Q: The target is a DUF429 domain-containing protein from Alphaproteobacteria: MDLFGGTPAETATVVGLDLTGSAERLSGFCRMRGCEAETTTLGDDSAIIDAVLASEPDLVSIDSPLCLPVGRTKVTDDDPARNEAGILRVSERILKRRGINVYPCLLPSMQKLTERGIRLAAALRNQGLQVIECYPGAAQDIMGIPRKGAGEEWLKLGLSEFGVTGRFKNDKLTHDELDAITCSLVGFFHLAGRTEALGGEGEEPMLVPKI

The starting nanobody, numbered sequentially like the target, is: QVQLVESGGGLVQAGGSLRLSCAASGRTDGIRFVGWYRQAPGKQRELVAAISKSGNTLYGDFVKGRFTISRGNAKNTVYLQMNSLSVEDTAVYYCAAHSSWRRGDESDIYDHGYYWGQGTQVTVSS

Structure prediction before any mutation:
Amino acid sequence: MDLFGGTPAETATVVGLDLTGSAERLSGFCRMRGCEAETTTLGDDSAIIDAVLASEPDLVSIDSPLCLPVGRTKVTDDDPARNEAGILRVSERILKRRGINVYPCLLPSMQKLTERGIRLAAALRNQGLQVIECYPGAAQDIMGIPRKGAGEEWLKLGLSEFGVTGRFKNDKLTHDELDAITCSLVGFFHLAGRTEALGGEGEEPMLVPKI
Amino acid sequence: QVQLVESGGGLVQAGGSLRLSCAASGRTDGIRFVGWYRQAPGKQRELVAAISKSGNTLYGDFVKGRFTISRGNAKNTVYLQMNSLSVEDTAVYYCAAHSSWRRGDESDIYDHGYYWGQGTQVTVSS
């Protein structure tokens, strides 16, 4: 499959972000210009926003829930709406039904990430940037690429199978950097019109590649 | 289910060459990646080489152009050609495979399988 040849994507830039729940745990950052991936890790939101803006991207693809379940008002379990609206989004139910492992966006361990993701997506959109939600594990499962837990070398080879180039083939990268590359790749699927949008009415779409 | 059987190991003099084979059997149509790992006594298992179904390759840093992974004409066999062998290459070499299959057309979801062979000993003497 050639996502990069003979299209606007040939000159496009996509930022992929594997966001963590706190500045102390570094997030993976990928700038992909055409098929070439450059990665680093970044801590706080201001550093992430600065790096995104400096990249002049056509699209930002974020590994984080970017919305609450419809009906929820906050991430925490003391939300009065929790009993009715729950902790899962429709997109996550669809993934589970399809056999793709995903955590509920408001599981206690996910609440800080989801809150950060919503805030960061709003900040980037206020700068005029186009932002999508990506889940690299779902993308990897759909593309038939081993997830990082099976061995980083398998994930690297899988990314190369889809045409990604860059120093990642020769260098030791963090898991978050490899997932950030996957997020950028999903962004190129999106620019090529090759994504399915998961989610219900009123929910941020989660974009997964169509193979 | 996939079974992997390595062959071609043995004793070889330093500077020599050896060709390892990994034969896959069972449900092999889903195999997308095949690789070789090695483990010397007291060391961690490390990647030697891997190859995708489309022919993309990846090599461990220590290989330095001495080894070549390839697929055989009979599609269920992967080879590791090892040239310019040294004592440091002495190890048990394991074949590993990753397979995936589409579950159907409802979604583009793949099932995944991870398989290892039993290993073949390579001993390089001076």

A: Every structure and outcome here reflects a computed prediction of the interface rather than a laboratory measurement.

Q: The first mutant has H98->Y and H112->N in the binder's CDR3. H98 rests on target P146, and H112 on target D141 and G144. What happens?

A: It outperforms the start in silico and becomes the running best. Y98 spreads across target G144, I145, P146 and W154, while N112 hydrogen-bonds to the backbone of target D141. The larger ring probably covers the target loop better, though either replacement could be responsible.

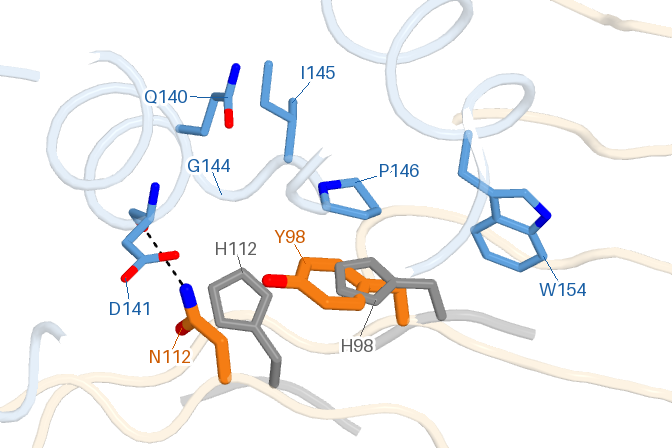
H98->Y and H112->N beside target D141, G144, P146 and W154, with old side chains gray, new ones orange and target residues blue. Only one of the repeated predictions is pictured each time, with dashes for its possible hydrogen bonds; only those that persist from model to model count as bonds in the text.

Q: What about A97->M and I109->Y in CDR3? Binder A97 grazes target W154, and I109 leans on target R98.

A: The pair is predicted to destabilize the complex greatly. Y109 still meets target R98, and M97 has no lasting partner. Extra bulk may disturb CDR3, but the contacts leave the drop unexplained.

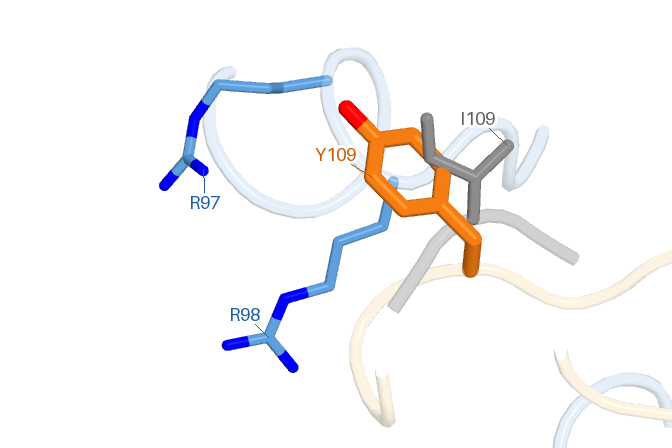
I109->Y beside target R97 and R98.

Q: Next come V34->T, K53->R, L58->I and Y114->W. V34 brushes target W154, K53 has no regular partner, L58 touches target E153, and Y114 covers target P146, A150 and W154.

A: These are expected to enhance affinity, and all four join the running best. I58 adds target L157, W114 keeps the tyrosine's partners, and T34 and R53 make only glancing contact. Binder R32 and S52 gain packing, while binder A96 and Y98 leave target W154. Fuller hydrophobic coverage may explain the gain.

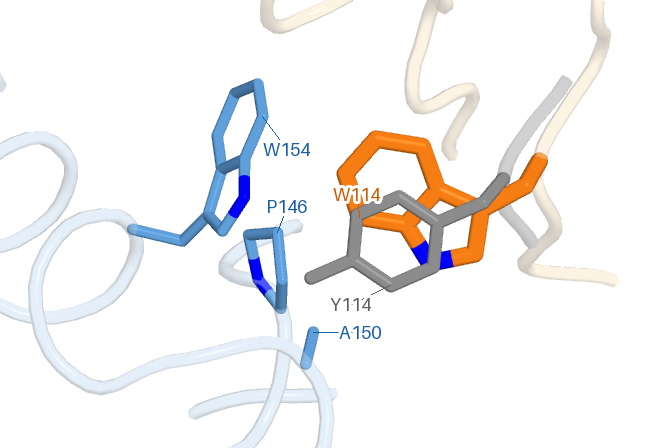
Y114->W beside target P146, A150 and W154.

Q: How do R32->K, F33->A, S54->G and Y98->F fare? R32 touches target G144, and F33 spans target P146, W154, L157 and G158. S54 hydrogen-bonds twice to target E161, and Y98 lines the target's G144 to P146 loop.

A: They tie in silico, so the running best stays. K32 and F98 preserve their contacts, A33 reaches only target W154, and G54 keeps just the backbone bond. Neither hydroxyl seems essential in this combination, nor does the ring at binder position 33.

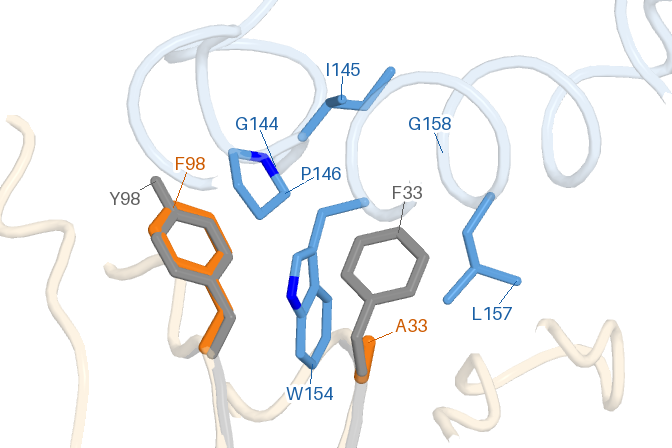
F33->A and Y98->F beside target G144, P146, W154 and L157.

Q: And F33->N, Y98->W, S100->N and I109->W? F33 and Y98 share target P146, binder S100 skims target D141 and G144, and I109 meets target R98.

A: This mutant underperforms badly in silico. N33 retains only target W154. W98 bonds to the target's G144 backbone but loses I145, N100 bonds to its D141 backbone, and W109 spans its R97 to G99. A polar residue on a hydrophobic patch, or oversized rings, may outweigh the added bonds.

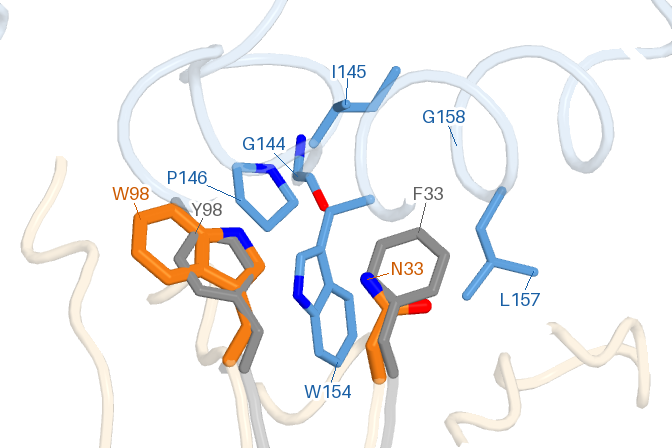
F33->N and Y98->W beside target G144, I145, P146 and W154.

Q: Binder D108 only brushes target R98, while I109 lies against it. What do D108->E and I109->V do?

A: Predicted affinity is essentially unchanged, and neither is kept. E108 forms a salt bridge with target R98, which V109 still touches. Perhaps exposure to water limits the value of that charge pair.

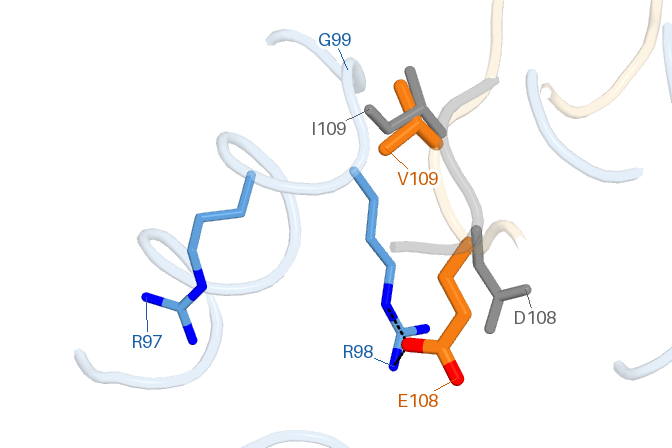
I109->V and D108->E beside target R97, R98 and G99.

Q: Consider R32->V, G35->F, Y98->L and D108->Y. R32 and Y98 touch the target loop at G144, while G35 and D108 graze target W154 and R98, respectively.

A: A severe reduction in affinity is expected. The binder cannot be placed reliably, so its new contacts are unknown. One possibility is that phenylalanine finds no room where glycine sits.

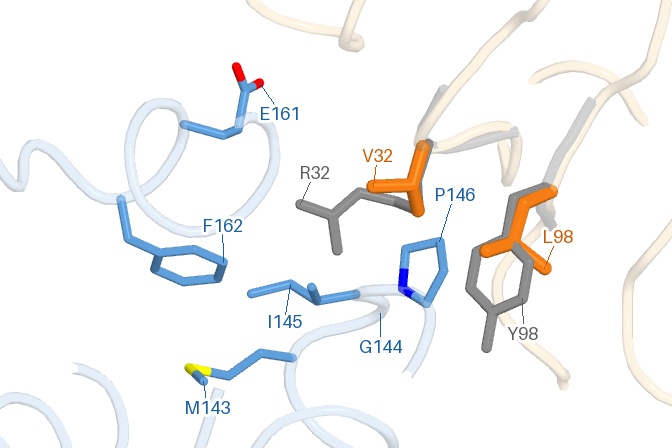
Y98->L and R32->V, overlaid on the running best's pose, near target M143 to P146.

Q: What of T34->W, N56->K, Y110->Q and W114->M? T34 skims target W154, and N56 hydrogen-bonds to target E161. Y110 pairs backbones with target R98 and rests on its I100 and I142, while W114 covers target P146, A150 and W154.

A: They are predicted to destabilize the complex sharply. Q110 lets go of the target, M114 loses target P146, and binder I109 and N112 lose their contacts too. K56 lies against target S160 and E161, and W34 remains marginal. This suggests that CDR3 loosens as a whole.

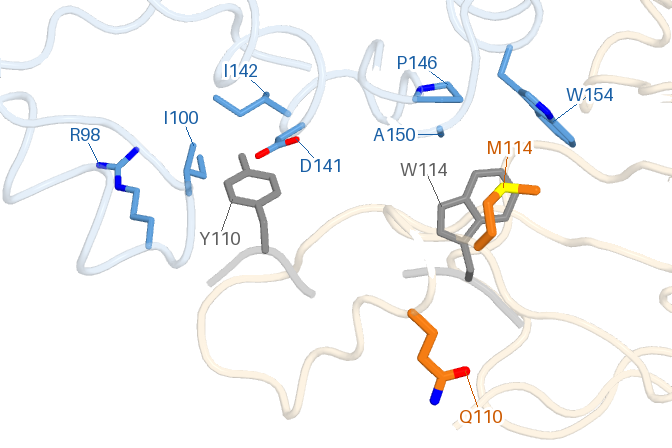
W114->M and Y110->Q beside target R98, I100, I142, P146 and W154.

Q: Another mutant combines F33->L, G35->L, I58->V and S100->A. F33 covers the patch around target W154, which G35 brushes. I58 touches target E153 and L157, and binder S100 grazes target D141 and G144.

A: In silico it underperforms by a wide margin. L33 and L35 both touch target W154, V58 loses target E153, and A100 meets target G144. Binder framework residues Y37 and L47 lose target W154 and E153, respectively. Leucine at 35 plausibly crowds Y37 away from its partner.

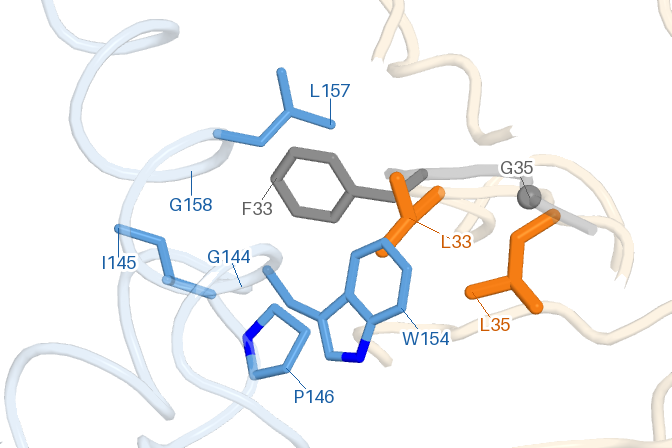
F33->L and G35->L beside target P146, W154, L157 and G158.

Q: N56 bonds to target E161, and Y98 lies along target G144 to P146. What follows from N56->H and Y98->L?

A: They are expected to reduce affinity greatly. H56 bonds to the target's S160 backbone instead, and L98 reaches only target P146. Binder I109 and Y110 also lose their hold on target R98. An aromatic ring at binder position 98 may both cover the loop and brace CDR3, although its effect is not isolated.

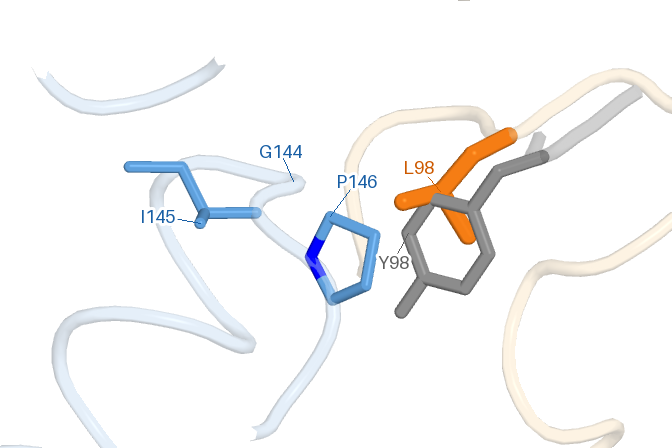
Y98->L beside target G144, I145 and P146.

Q: How about R32->L, S54->M, Y98->F and Y110->T? R32 and Y98 share target G144, S54 bonds to target E161, and Y110 holds target R98, I100 and I142.

A: Strong destabilization of the complex is predicted. L32 and F98 keep their partners and M54 its backbone bond, but T110 disengages. Since Y98->F is tolerated in an earlier mutant, losing the Y110 ring from the target's two isoleucines is a likelier cause.

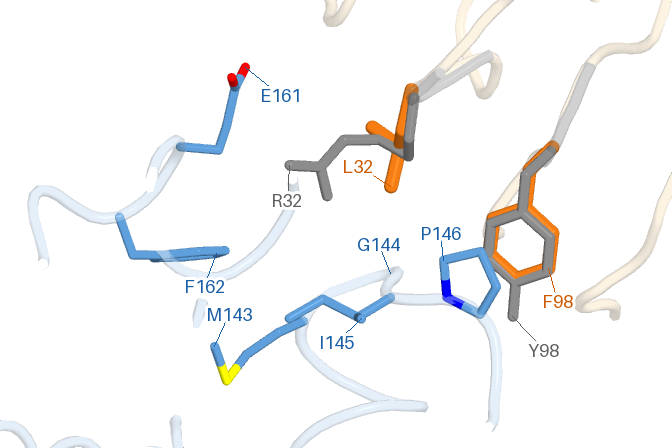
Y98->F and R32->L near target M143 to P146.

Q: Now take N56->I in CDR2 with E106->D, S107->P and D108->E in CDR3. N56 bonds to target E161, E106 has no stable partner, and S107 and D108 skim target R98.

A: The set is predicted to stabilize the complex, making this the running best. I56 trades the hydrogen bond for packing against target L157 and S160. D106 forms a salt bridge with target R97, and E108 with both R97 and R98. P107 has no lasting contact but may stiffen the loop. D108->E brings no gain earlier alongside I109->V, so its companions here probably matter.

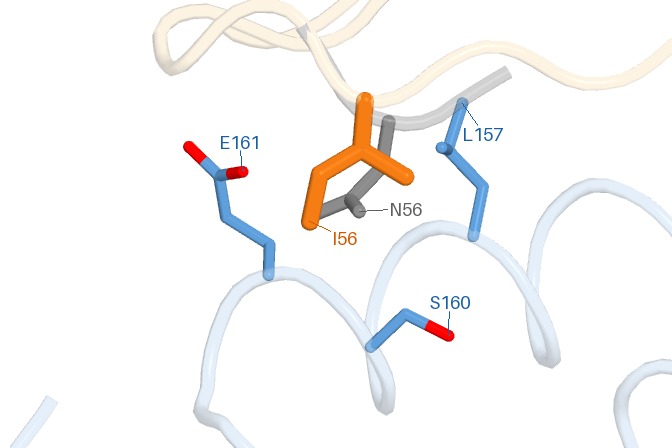
N56->I beside target L157, S160 and E161.

Q: What comes of F33->N, A50->W, I58->Y and I109->Q? F33 and A50 adjoin target W154, I58 touches target E153 and L157, and I109 meets target R98.

A: The mutant underperforms heavily in silico, with no dependable placement from which to read contacts. Large rings replacing compact side chains could obstruct the approach to the target helix.

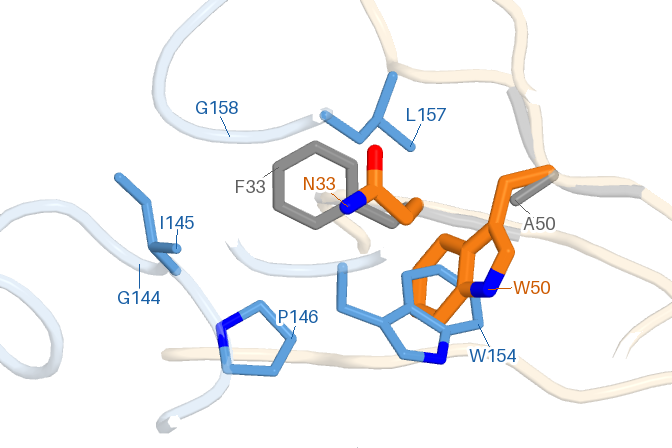
F33->N and A50->W, overlaid on the running best's pose, near target P146, W154 and L157.

Q: And S54->G with I109->V, where S54 bonds twice to target E161 and I109 leans on target R98?

A: Predicted stability holds level, and the running best stands. G54 keeps the backbone bond, and V109 the packing. Binder D106 loses its salt bridge to target R97, suggesting that this bridge is dispensable.

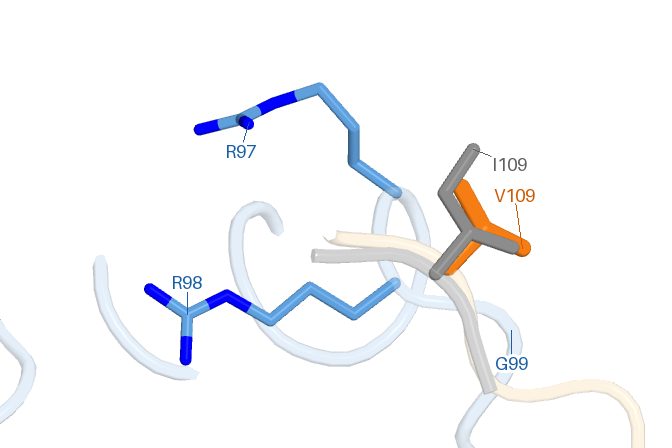
I109->V beside target R97, R98 and G99.

Q: Suppose the replacements are R32->I, S54->K, Y110->Q and W114->K. R32 now also bonds to the target's M143 backbone, and S54 to its E161. Y110 holds target R98, I100 and I142, and W114 covers target P146, A150 and W154.

A: They are expected to reduce affinity steeply. I32 and Q110 make only faint contact, and K54 touches target E161 without hydrogen bonds. K114 bonds to the target's A150 backbone but loses P146. Removing two aromatic side chains from hydrophobic surfaces probably costs the most.

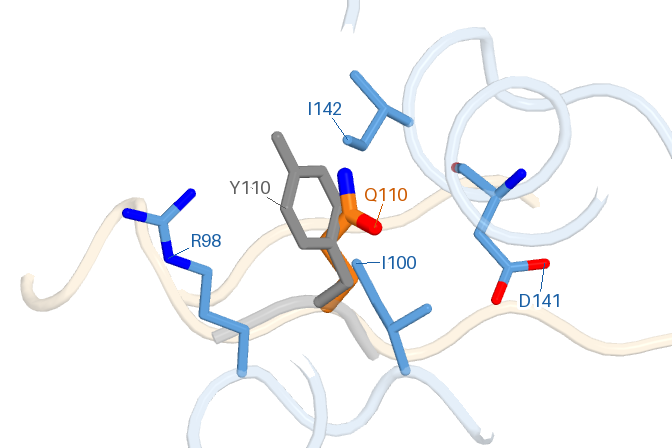
Y110->Q beside target R98, I100, D141 and I142.

Q: What if R32->G and G113->E accompany S54->G and I109->V? R32 contacts target M143 and G144, S54 target E161 and I109 target R98, while G113 has no regular partner.

A: The result is about even in silico, and none is carried forward. G32 and E113 make no sustained contact, while G54 and V109 behave as before. The arginine's contacts apparently contribute little.

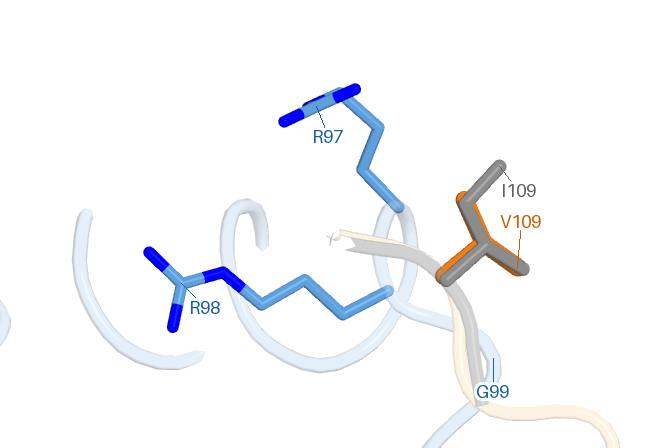
I109->V near target R97, R98 and G99.

Q: How do F33->I, A50->V, S54->H and Y98->L compare? F33 and A50 touch target W154, S54 bonds to target E161, and Y98 covers target G144 to P146.

A: They are predicted to destabilize the complex severely, and no trustworthy arrangement emerges. Every mutant containing Y98->L fares poorly, which casts suspicion on it without clearing the others.

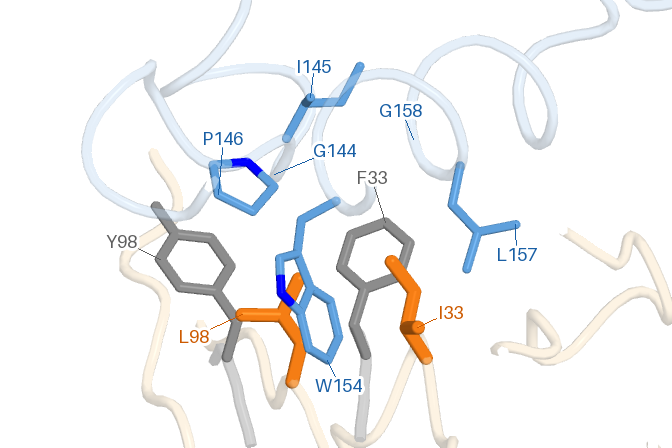
F33->I and Y98->L, overlaid on the running best's pose, near target G144, P146 and W154.

Q: Which design is best overall?

A: It carries H98->Y and H112->N, then V34->T, K53->R, L58->I and Y114->W, then N56->I, E106->D, S107->P and D108->E. It far outperforms the start in silico, with a confidently predicted interface: QVQLVESGGGLVQAGGSLRLSCAASGRTDGIRFTGWYRQAPGKQRELVAAISRSGITIYGDFVKGRFTISRGNAKNTVYLQMNSLSVEDTAVYYCAAYSSWRRGDDPEIYDNGWYWGQGTQVTVSS

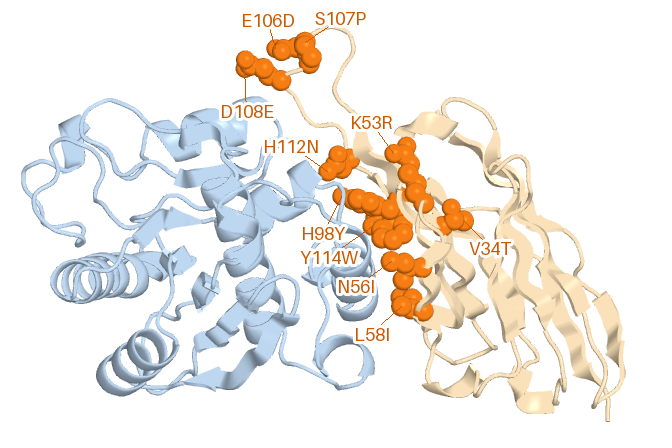
The final complex, with the target pale blue, the binder pale orange and side chains that differ from the start as orange spheres.

Q: What does this target want from a binder?

A: The predictions favor aromatic side chains in CDR3: tyrosine or phenylalanine at 98 along target G144 to P146, Y110 on target I100 and I142, and W114 over target P146, A150 and W154. Binder F33, Y37, L47 and A50 also surround target W154, while isoleucines at 56 and 58 cover target L157. Among polar contacts, the favored design has S52 and the backbone at 54 bonding to target E161, N112 bonding to the target's D141 backbone, and acidic residues facing target R97 and R98.

Binder positions 32 and 54 tolerate glycine, 109 valine, and 33 alanine in one combination. The predictions disfavor mutants with added bulk at binder 35 or 50, asparagine at 33, leucine or tryptophan at 98, large rings at 109, or no ring at 110 or 114. These replacements all come in groups, so each single-position preference remains an inference.